User: How does this antibody Fv sit on its target, a putative pterin-4-alpha-carbinolamine dehydratase from Pseudomonadaceae?

Target: MSDAQPSQVQAAAAEESRVSDEELTTLLEQIPDWNIRVRNGVKQLEKVYGFKDFKQALNFVNAVGGMAEKANHHPALLLEWGQVTVTWWSHEIKGLHPRDFQLASRTDELSK

Starting design: VH: QVQLQQSGPDVVRPGVSVKISCKGSGYNFTESSTHWVKQSHAKSLEWIGVILADKGAKKYNQKFKGKAAITVDKSSSTAYLELARLTSEDSAIYYCASRIFFSTSLYWGQGTSVTVSS VL: DIVLTQSPATLSVTPGDSVSLSCRASQTVDSQLHWYQQKSHESPRLLIKYASKLESGIPSRFSGSGSGTDFTLSINSVETEDFGMYFCQQVLVLPYTFGAGTKLELK

Predicted starting complex, target first:
């Protein structure tokens, strides 16, 4: 008896929507300034950006936040004096989707 | 057929620089990335960095930052590795390896020997 | 950087023997691990990609297994052309790193 509840069906679909090993390698190479972090078994894309002061870092955080809100897909943002850490992953699939790589690339565009 | 042809061997004095070429053919160079790998001896393979052929975006292994400069020339489908301020520790075989977007395999050049002699 | 530890350093065998080569990662690399063969004066040759997927054109006597931190390359019935160096490489976390290799040689 498969009590194939919505959560079990969503978990199977989420696993299938994650980038494959081959896709991860290819997509990561297209954004070589980013790296992979594994937290509690979840692969995440992460990059650290440097700035001259807190205000410039805060302005960048706000720009990324605005982009994320328009995309309806949200990163983790860690703001420190002169530094912002941006982490993209897809919460619903507990891993990486091609969209995360696209948004990582767009994040780079905002830093220029 | 995909081919990566590297420039020939170099014997140089300490303190100078060398520039190694890696010419790709048989694929769309602008839809690829090129990696560089150093092999100092049979058991020592080290990843130097990668460059995207289209936009020239690159990343270095921190160990080689300041030593290595990776560039591309799209018009000639050629990637370059320049090594600065050479010492005997830079004597090695240097490989290029390219990944074509939508391919799961890496294609390797034949290697370029660099010998730094005093 | 992720350290890959290969063992044994040297493996002396007779053609026809079946062997296993070990690669251990200092932290999980999931299944993002490749195996290469390198013969003297040649560039590396990809054998196994993503832990267990045989590269096109590679004899089926080669196989790979493992995930996370522990990986194995197996050669069923070694042939004389199989002697040489074998390297693992992790391709999950930059900088990509290689093991120091296992030398497979004639006993």
């Amino acid at each position: 008896m498969s009590d194939a509840q919505p959560s079990q069906v969503q978990a199977a679909a989420a696993e299938e929507s994650r980038v494959s090993d081959e896709e991860l390698t290819t997509l990561l190479e297209q954004i070589p300034d980013w790296n992979i972090r594994v937290r509690n078994g979840v692969k995440q894309l992460e990059k650290v950006y440097g700035f001259k002061d807190f205000k410039q870092a805060l302005n960048f955080v706000n720009a990324v936040g605005g982009m994320a809100e328009k995309a309806n897909h949200h990163p983790a943002l860690l703001l420190e004096w002169g530094q912002v850490t941006v982490t993209w992953w897809s919460h619903e699939i507990k891993g990486l989707h091609p969209r995360d790589f696209q948004l990582a690339s767009r994040t780079d565009e905002l830093s220029k | 057929q995909v081919q990566l042809q590297q420039s020939g061997p170099d014997v140089v004095r300490p303190g100078v620089s060398v520039k190694i070429s890696c010419k790709g053919s048989g694929y769309n160079f602008t839809e690829s990335s090129t990696h560089w790998v150093k092999q100092s001896h049979a058991k020592s393979l080290e990843w130097i960095g990668v460059i995207l052929a289209d936009k020239g975006a690159k990343k270095y292994n921190q160990k080689f930052k300041g030593k290595a400069a990776i560039t591309v020339d799209k018009s000639s489908s050629t990637a370059y590795l320049e090594l600065a301020r050479l010492t005997s520790e830079d004597s090695a075989i240097y490989y290029c390896a390219s990944r074509i977007f939508f391919s799961t395999s890496l294609y390797w050049g034949q290697g370029t020997s660099v010998t730094v002699s005093s | 950087d992720i350290v890959l530890t290969q063992s044994p350093a040297t493996l002396s065998v007779t053609p026809g023997d079946s062997v296993s080569l070990s690669c251990r990662a200092s932290q999980t690399v999931d299944s993002q691990l490749h195996w290469y063969q390198q013969k003297s004066h040649e560039s590396p040759r990809l054998l196994i990609k993503y832990a267990s997927k045989l590269e096109s054109g590679i004899p089926s006597r080669f196989s790979g297994s493992g995930s996370g931190t522990d990986f194995t390359l197996s050669i069923n019935s070694v042939e004389t052309e199989d002697f040489g160096m074998y390297f693992c490489q992790q391709v999950l976390v930059l900088p990509y790193t290689f093991g120091a290799g296992t030398k497979l040689e004639l006993k």

Advisor: All structures and changes in binding here are predicted, not measured. Numbering runs sequentially along each chain; binder residues carry HC (heavy chain) or LC (light chain), and unlabelled residues are the target's.

The Fv covers the helix from Asp21 to Gln30 and the loop and strands beyond it. HC Ser33 and HC His35 hydrogen-bond to Glu29, which forms a salt bridge with HC Arg99. LC Gln32 and LC Tyr50 meet Asp21 and Thr25, while LC Asp30 pairs with Lys43 and LC Lys53 with Glu22.

User: Categorise HC Phe101Tyr: is it predicted to enhance affinity, reduce it or be neutral?

Advisor: Affinity-reducing, as modelled. In CDR-H3, the phenylalanine rests against Gln30. The tyrosine, with its added hydroxyl, lies against Thr26 instead, and several light-chain packing contacts disappear. That shift may be the cost. The starting design remains the running best.

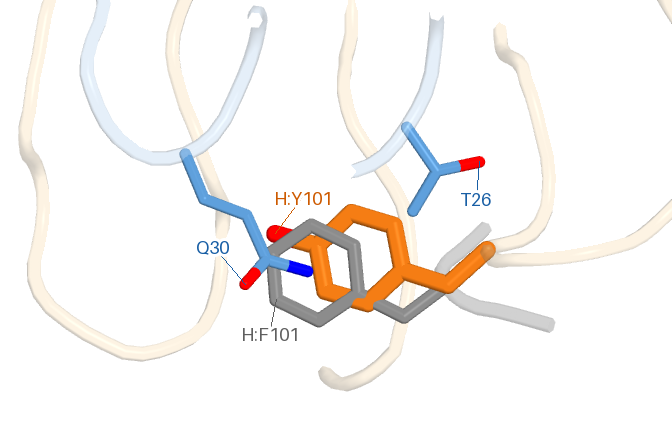
HC Phe101Tyr near Thr26 and Gln30, with the old side chain gray, the new one orange and target residues blue. These views use one predicted model apiece and draw its polar contacts as dashes; some don't hold up in repeat predictions, and the text doesn't count them.

User: Is the HC Arg99Gln variant predicted to improve on the running best?

Advisor: No, it is a large predicted step backward. This CDR-H3 arginine lies along Thr25 and pairs its charge with Glu29. Glutamine is shorter and neutral, and probably replaces neither role well. The variant has no reliable modelled pose, so its contacts are unknown.

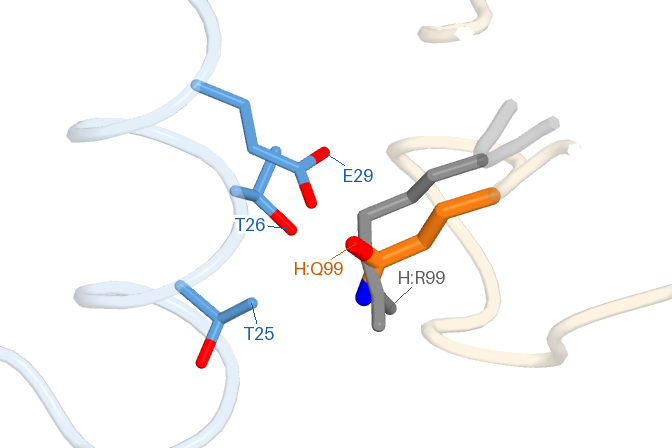
HC Arg99Gln near Thr25, Thr26 and Glu29, with the variant overlaid on the earlier design's pose.

User: Is predicted binding better after LC Tyr50Met, or not?

Advisor: Not better; it is predicted to be much worse. The CDR-L2 tyrosine covers Asp21, Glu22 and Thr25 and hydrogen-bonds to Thr25. Methionine has neither the flat ring nor the hydroxyl, which may be why no convincing pose emerges.

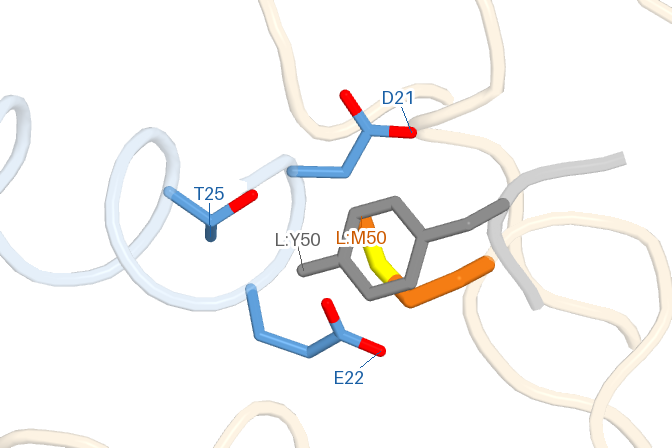
LC Tyr50Met beside Asp21, Glu22 and Thr25.

User: Is HC Ser33Thr + HC Ser103Thr + LC Gln32Phe likely to hurt the interaction?

Advisor: No, it should help greatly, and this variant becomes the running best. HC Thr33 in CDR-H1 keeps the hydrogen bond to Glu29, and HC position 103 in CDR-H3 goes from grazing Thr26 to grazing Glu22. In CDR-L1, the glutamine's hydrogen bonds to Asp21 and Thr25 give way to a ring lying against Asp21, Leu24 and Lys43. Covering a leucine and a lysine's hydrocarbon stem is plausibly favorable, but this variant alone cannot assign credit.

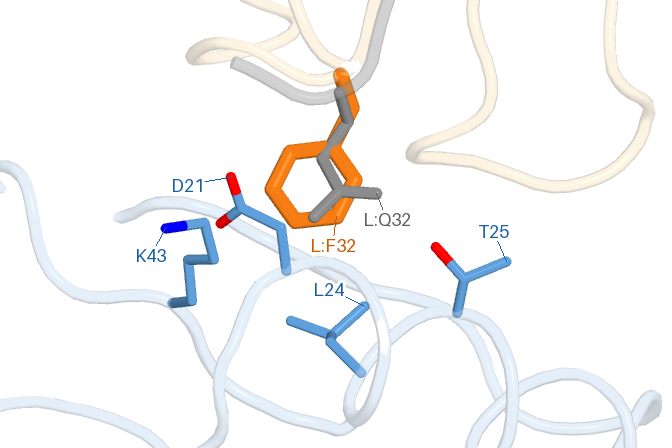
LC Gln32Phe among Asp21, Leu24, Thr25 and Lys43.

User: Does HC Leu52Asn damage the interface?

Advisor: No, it likely benefits binding, and is carried forward into the running best. The CDR-H2 leucine leans on Gln30, whereas asparagine only brushes Glu29 and Gln30. Elsewhere, LC Leu94 gains contact with Leu28. A small polar residue may suit these polar neighbors, though the contacts do not clearly explain the gain.

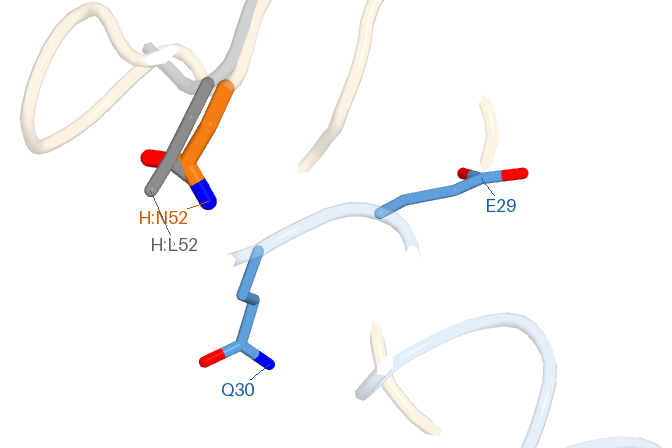
HC Leu52Asn next to Glu29 and Gln30.

User: Does the HC Ala57Pro + LC Asp30Glu + LC Val93Arg variant lose affinity?

Advisor: Yes, affinity is predicted to fall. The proline in CDR-H2 touches Pro32 as alanine does, and the glutamate in CDR-L1 keeps the Lys43 salt bridge. In CDR-L3, arginine turns a faint contact into a hydrogen bond with the Ile36 backbone. However, CDR-H3 loses packing on Glu23, Thr25 and Thr26, which may outweigh that bond. No single substitution can be blamed.

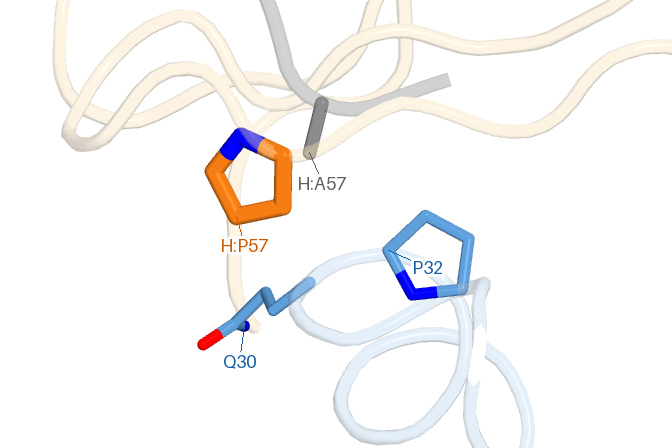
HC Ala57Pro with Gln30 and Pro32.

User: How would you categorise the predicted effect of LC Phe32Lys on affinity?

Advisor: Strongly affinity-reducing, by prediction. Lysine keeps the contact with Asp21 but gives up the ring's contacts with Leu24 and Lys43, and HC Thr33 loses its hydrogen bond to Glu29. A flexible, positive side chain seems a poor cover for a patch containing a leucine and another lysine.

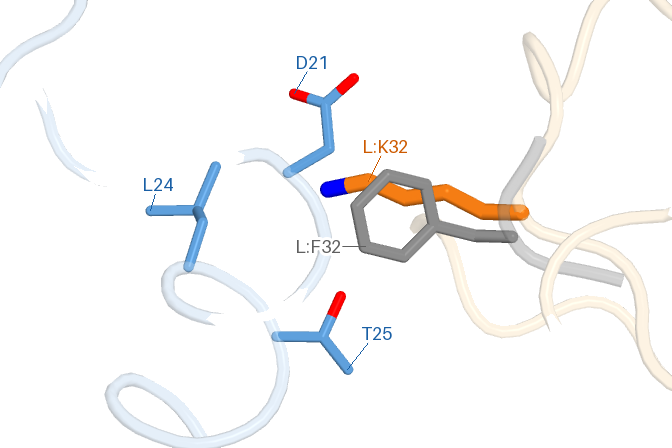
LC Phe32Lys near Asp21, Leu24 and Thr25, with the old binder overlaid on the new pose.

User: Is LC Phe32Leu expected to be an improvement on the running best?

Advisor: No, it is expected to be a long step backward. Leucine also reaches only Asp21, leaving Leu24 and Lys43, and CDR-H3 loses some of its hold on the helix. Hydrophobicity alone appears insufficient in this setting; the ring's breadth probably matters.

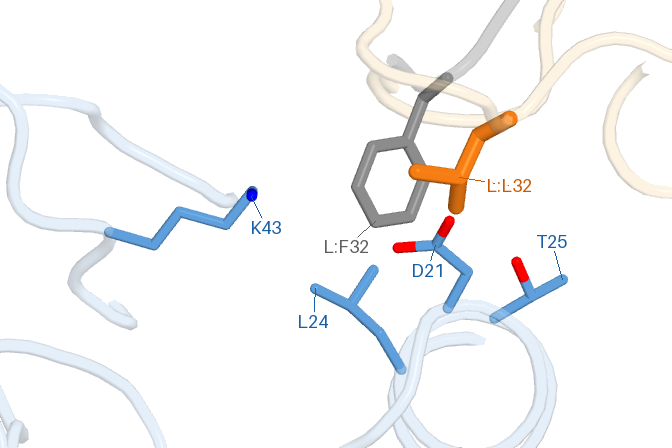
LC Phe32Leu among Asp21, Leu24, Thr25 and Lys43.

User: Does binding come out better after HC Phe102Leu, or not?

Advisor: Not better; predicted binding is essentially unchanged. This CDR-H3 phenylalanine touches Glu23 and Thr26, and its backbone hydrogen-bonds to Thr26. Leucine makes no lasting contact, while HC Arg99 picks up Thr26. The ring appears dispensable, but with no gain the running best stands.

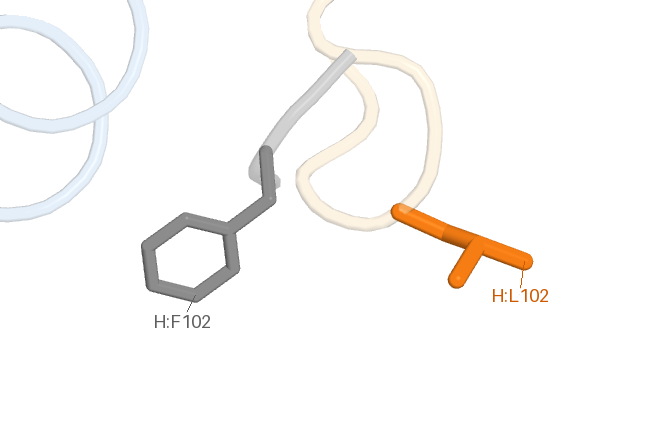
HC Phe102Leu, with the old binder overlaid on the new pose and no target residue near enough to draw.

User: Is HC Arg99Val likely to hurt the interaction with the target?

Advisor: Yes, it likely hurts it badly. Arginine stretches across Thr25 and Glu29 and forms the salt bridge. Short, branched valine presumably cannot span that distance and has no charge to offer. The prediction settles on no dependable pose.

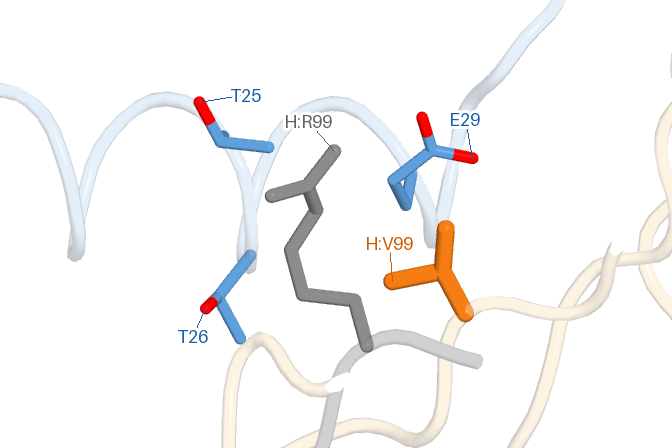
HC Arg99Val near Thr25, Thr26 and Glu29.

User: Would LC Asp30Gly damage the interface?

Advisor: Yes, binding likely suffers a great deal. Glycine loses the salt bridge to Lys43 and makes no stable contact in its place, and CDR-H3 packing on the helix thins. The charge pair probably anchors this edge, although glycine may also loosen CDR-L1.

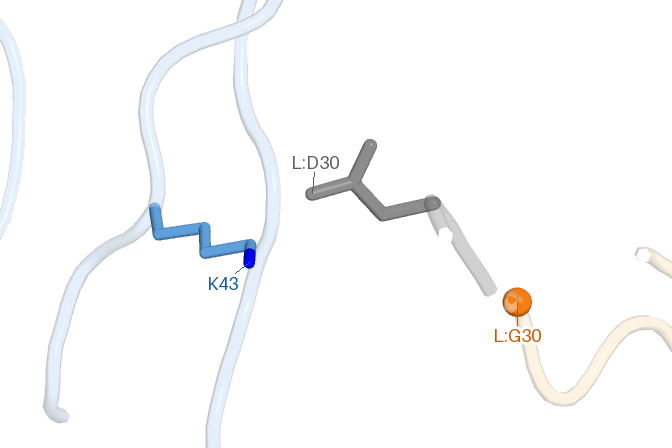
LC Asp30Gly opposite Lys43.

User: Does the LC Val93Ile variant lose affinity?

Advisor: No, predicted affinity is preserved. Valine and isoleucine both just skim Asn35 and Ile36, so the extra carbon seems to find little to cover. HC Phe102 loses its Glu23 contact and backbone hydrogen bond without evident cost. The running best keeps valine.

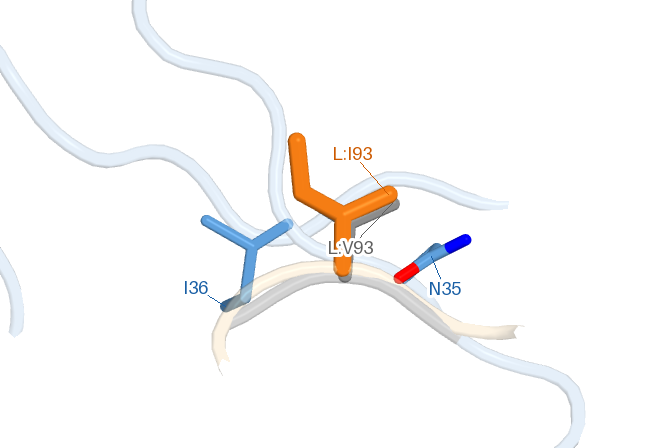
LC Val93Ile beside Asn35 and Ile36.

User: Categorise HC Phe101Tyr + HC Phe102Glu + LC Asp30Glu by predicted effect on affinity.

Advisor: Affinity-neutral in the model, so it is not adopted. Here HC Tyr101 keeps the phenylalanine's contacts with both Thr26 and Gln30, suggesting that its earlier cost depends on context. HC Glu102 gives up Glu23 and Thr26, and LC Glu30 preserves the Lys43 salt bridge, so either acid appears workable there.

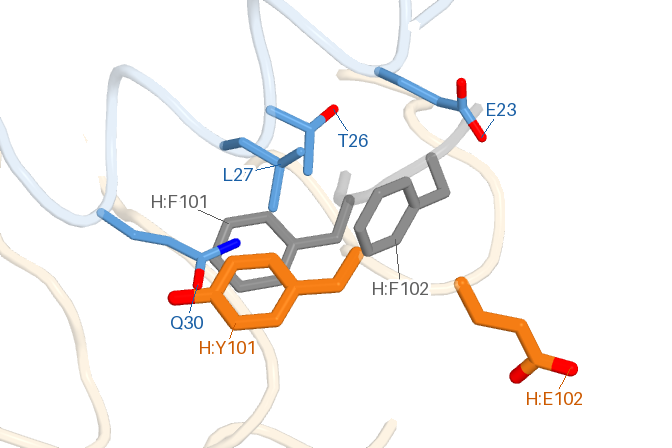
HC Phe101Tyr + HC Phe102Glu along Glu23, Thr26, Leu27 and Gln30.

User: Is HC Arg99Met + LC Phe32Leu + LC Leu94Tyr predicted to improve on the running best?

Advisor: No, the two are predicted to be roughly equal, and the running best stays. Methionine loses the salt bridge but still lies along Thr25 and Glu29, so a long, largely nonpolar stem may supply much of what glutamine and valine lack. LC Leu32 again touches only Asp21. In CDR-L3, tyrosine keeps the Leu28 contact, packs against Asn35 and trades a backbone hydrogen bond to Asn35 for a bond to the Pro32 backbone. Since LC Phe32Leu alone is so costly, something here apparently compensates, but neither companion substitution is isolated.

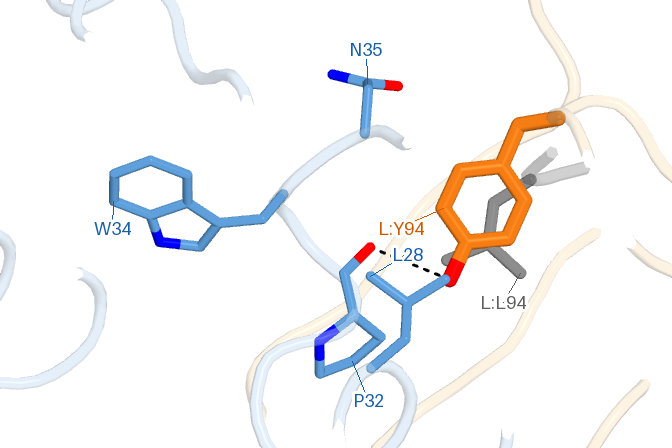
LC Leu94Tyr among Leu28, Pro32, Trp34 and Asn35.

User: Is predicted binding better after HC Thr34Met + HC Phe101Tyr + HC Phe102Glu, or not?

Advisor: Not better; it is predicted to stay about level, and nothing is carried forward. HC position 34 in CDR-H1 makes no persistent target contact with either side chain. HC Tyr101 again holds Thr26 and Gln30 while HC Glu102 lets go, supporting the view that HC position 102 contributes little.

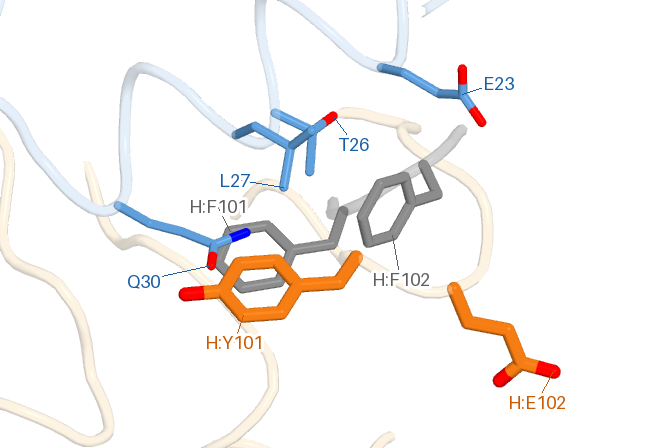
HC Phe101Tyr + HC Phe102Glu beside Glu23, Thr26, Leu27 and Gln30.

User: Is HC Lys59Arg + HC Phe101Ile + LC Tyr96Phe likely to hurt the interaction?

Advisor: Yes, it likely hurts it severely. The CDR-H2 arginine keeps lysine's contact with Pro32 and adds hydrogen bonds to the Pro32 backbone and Asn35. But isoleucine holds only Thr26, dropping Gln30, and removing the tyrosine hydroxyl in CDR-L3 ends both its hydrogen bond and its packing with Glu29. HC His35 and HC Arg99 also lose packing on Glu29. Disturbing that cluster is a plausible cause, though the substitutions cannot be separated.

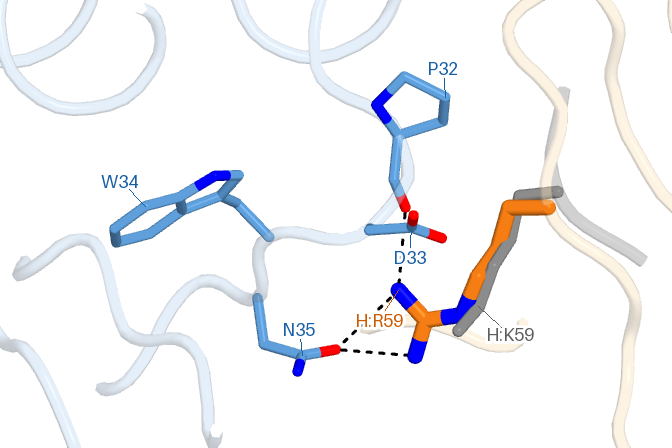
HC Lys59Arg with Pro32, Asp33, Trp34 and Asn35.

User: Does LC Phe32Gln damage the interface?

Advisor: Yes, binding likely suffers heavily. The original glutamine regains hydrogen bonds to the Asp21 backbone and Thr25, but Leu24 and Lys43 lose the ring, and CDR-H3 sheds some helix contacts. This reversion isolates the phenylalanine, suggesting that it supplies much of the earlier gain and that its packing is worth more than those bonds.

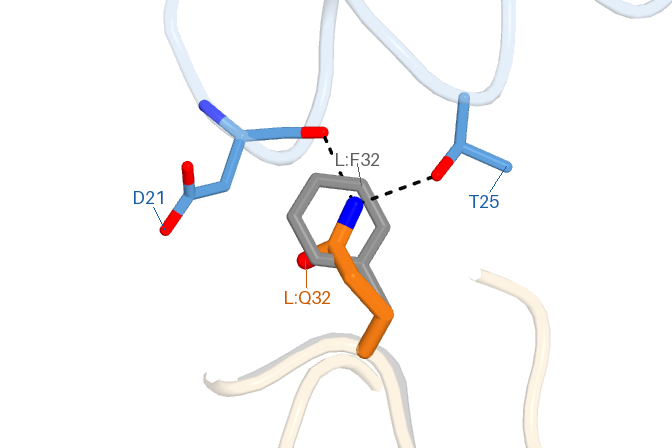
LC Phe32Gln near Asp21 and Thr25, with the old binder overlaid on the new pose.

User: Which design is best overall, and what does this target want from a binder?

Advisor: The best carries HC Ser33Thr + HC Leu52Asn + HC Ser103Thr + LC Gln32Phe. Its modelled interface is confident, and it is predicted to bind far better than the start.

Final design: VH: QVQLQQSGPDVVRPGVSVKISCKGSGYNFTESTTHWVKQSHAKSLEWIGVINADKGAKKYNQKFKGKAAITVDKSSSTAYLELARLTSEDSAIYYCASRIFFTTSLYWGQGTSVTVSS VL: DIVLTQSPATLSVTPGDSVSLSCRASQTVDSFLHWYQQKSHESPRLLIKYASKLESGIPSRFSGSGSGTDFTLSINSVETEDFGMYFCQQVLVLPYTFGAGTKLELK

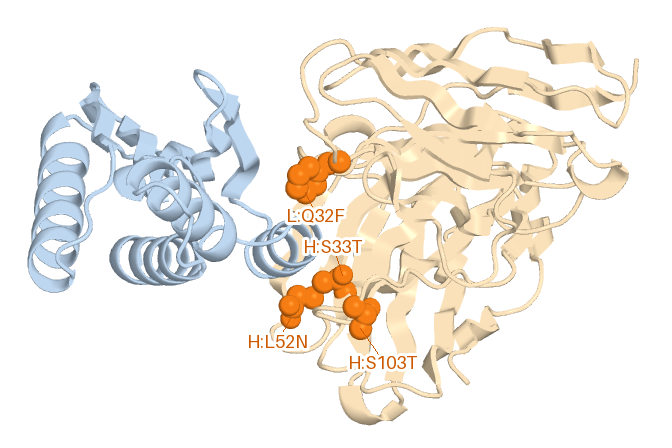
The whole final complex, with the target pale blue, the binder pale orange and side chains that differ from the start as orange spheres.

At the start of the helix, the predictions favor phenylalanine at LC 32 covering Asp21, Leu24 and Lys43, an acid at LC 30 pairing with Lys43, and tyrosine at LC 50 bonding to Thr25. Around Glu29 they favor hydrogen-bond donors, namely HC Thr33, HC His35 and LC Tyr96, together with a long side chain at HC 99. That is arginine, although methionine is tolerated in one combination. They also prefer asparagine to leucine at HC 52, and are compatible with an aromatic ring at HC 101 spanning Thr26 and Gln30. HC 102 appears permissive, and LC 93 accepts valine or isoleucine.

The predictions argue against glutamine or valine at HC 99, methionine at LC 50, glycine at LC 30, and replacing the LC 32 ring with lysine, glutamine or leucine without compensation. They give no support to adding peripheral hydrogen bonds at the expense of packing on the helix or the contacts around Glu29.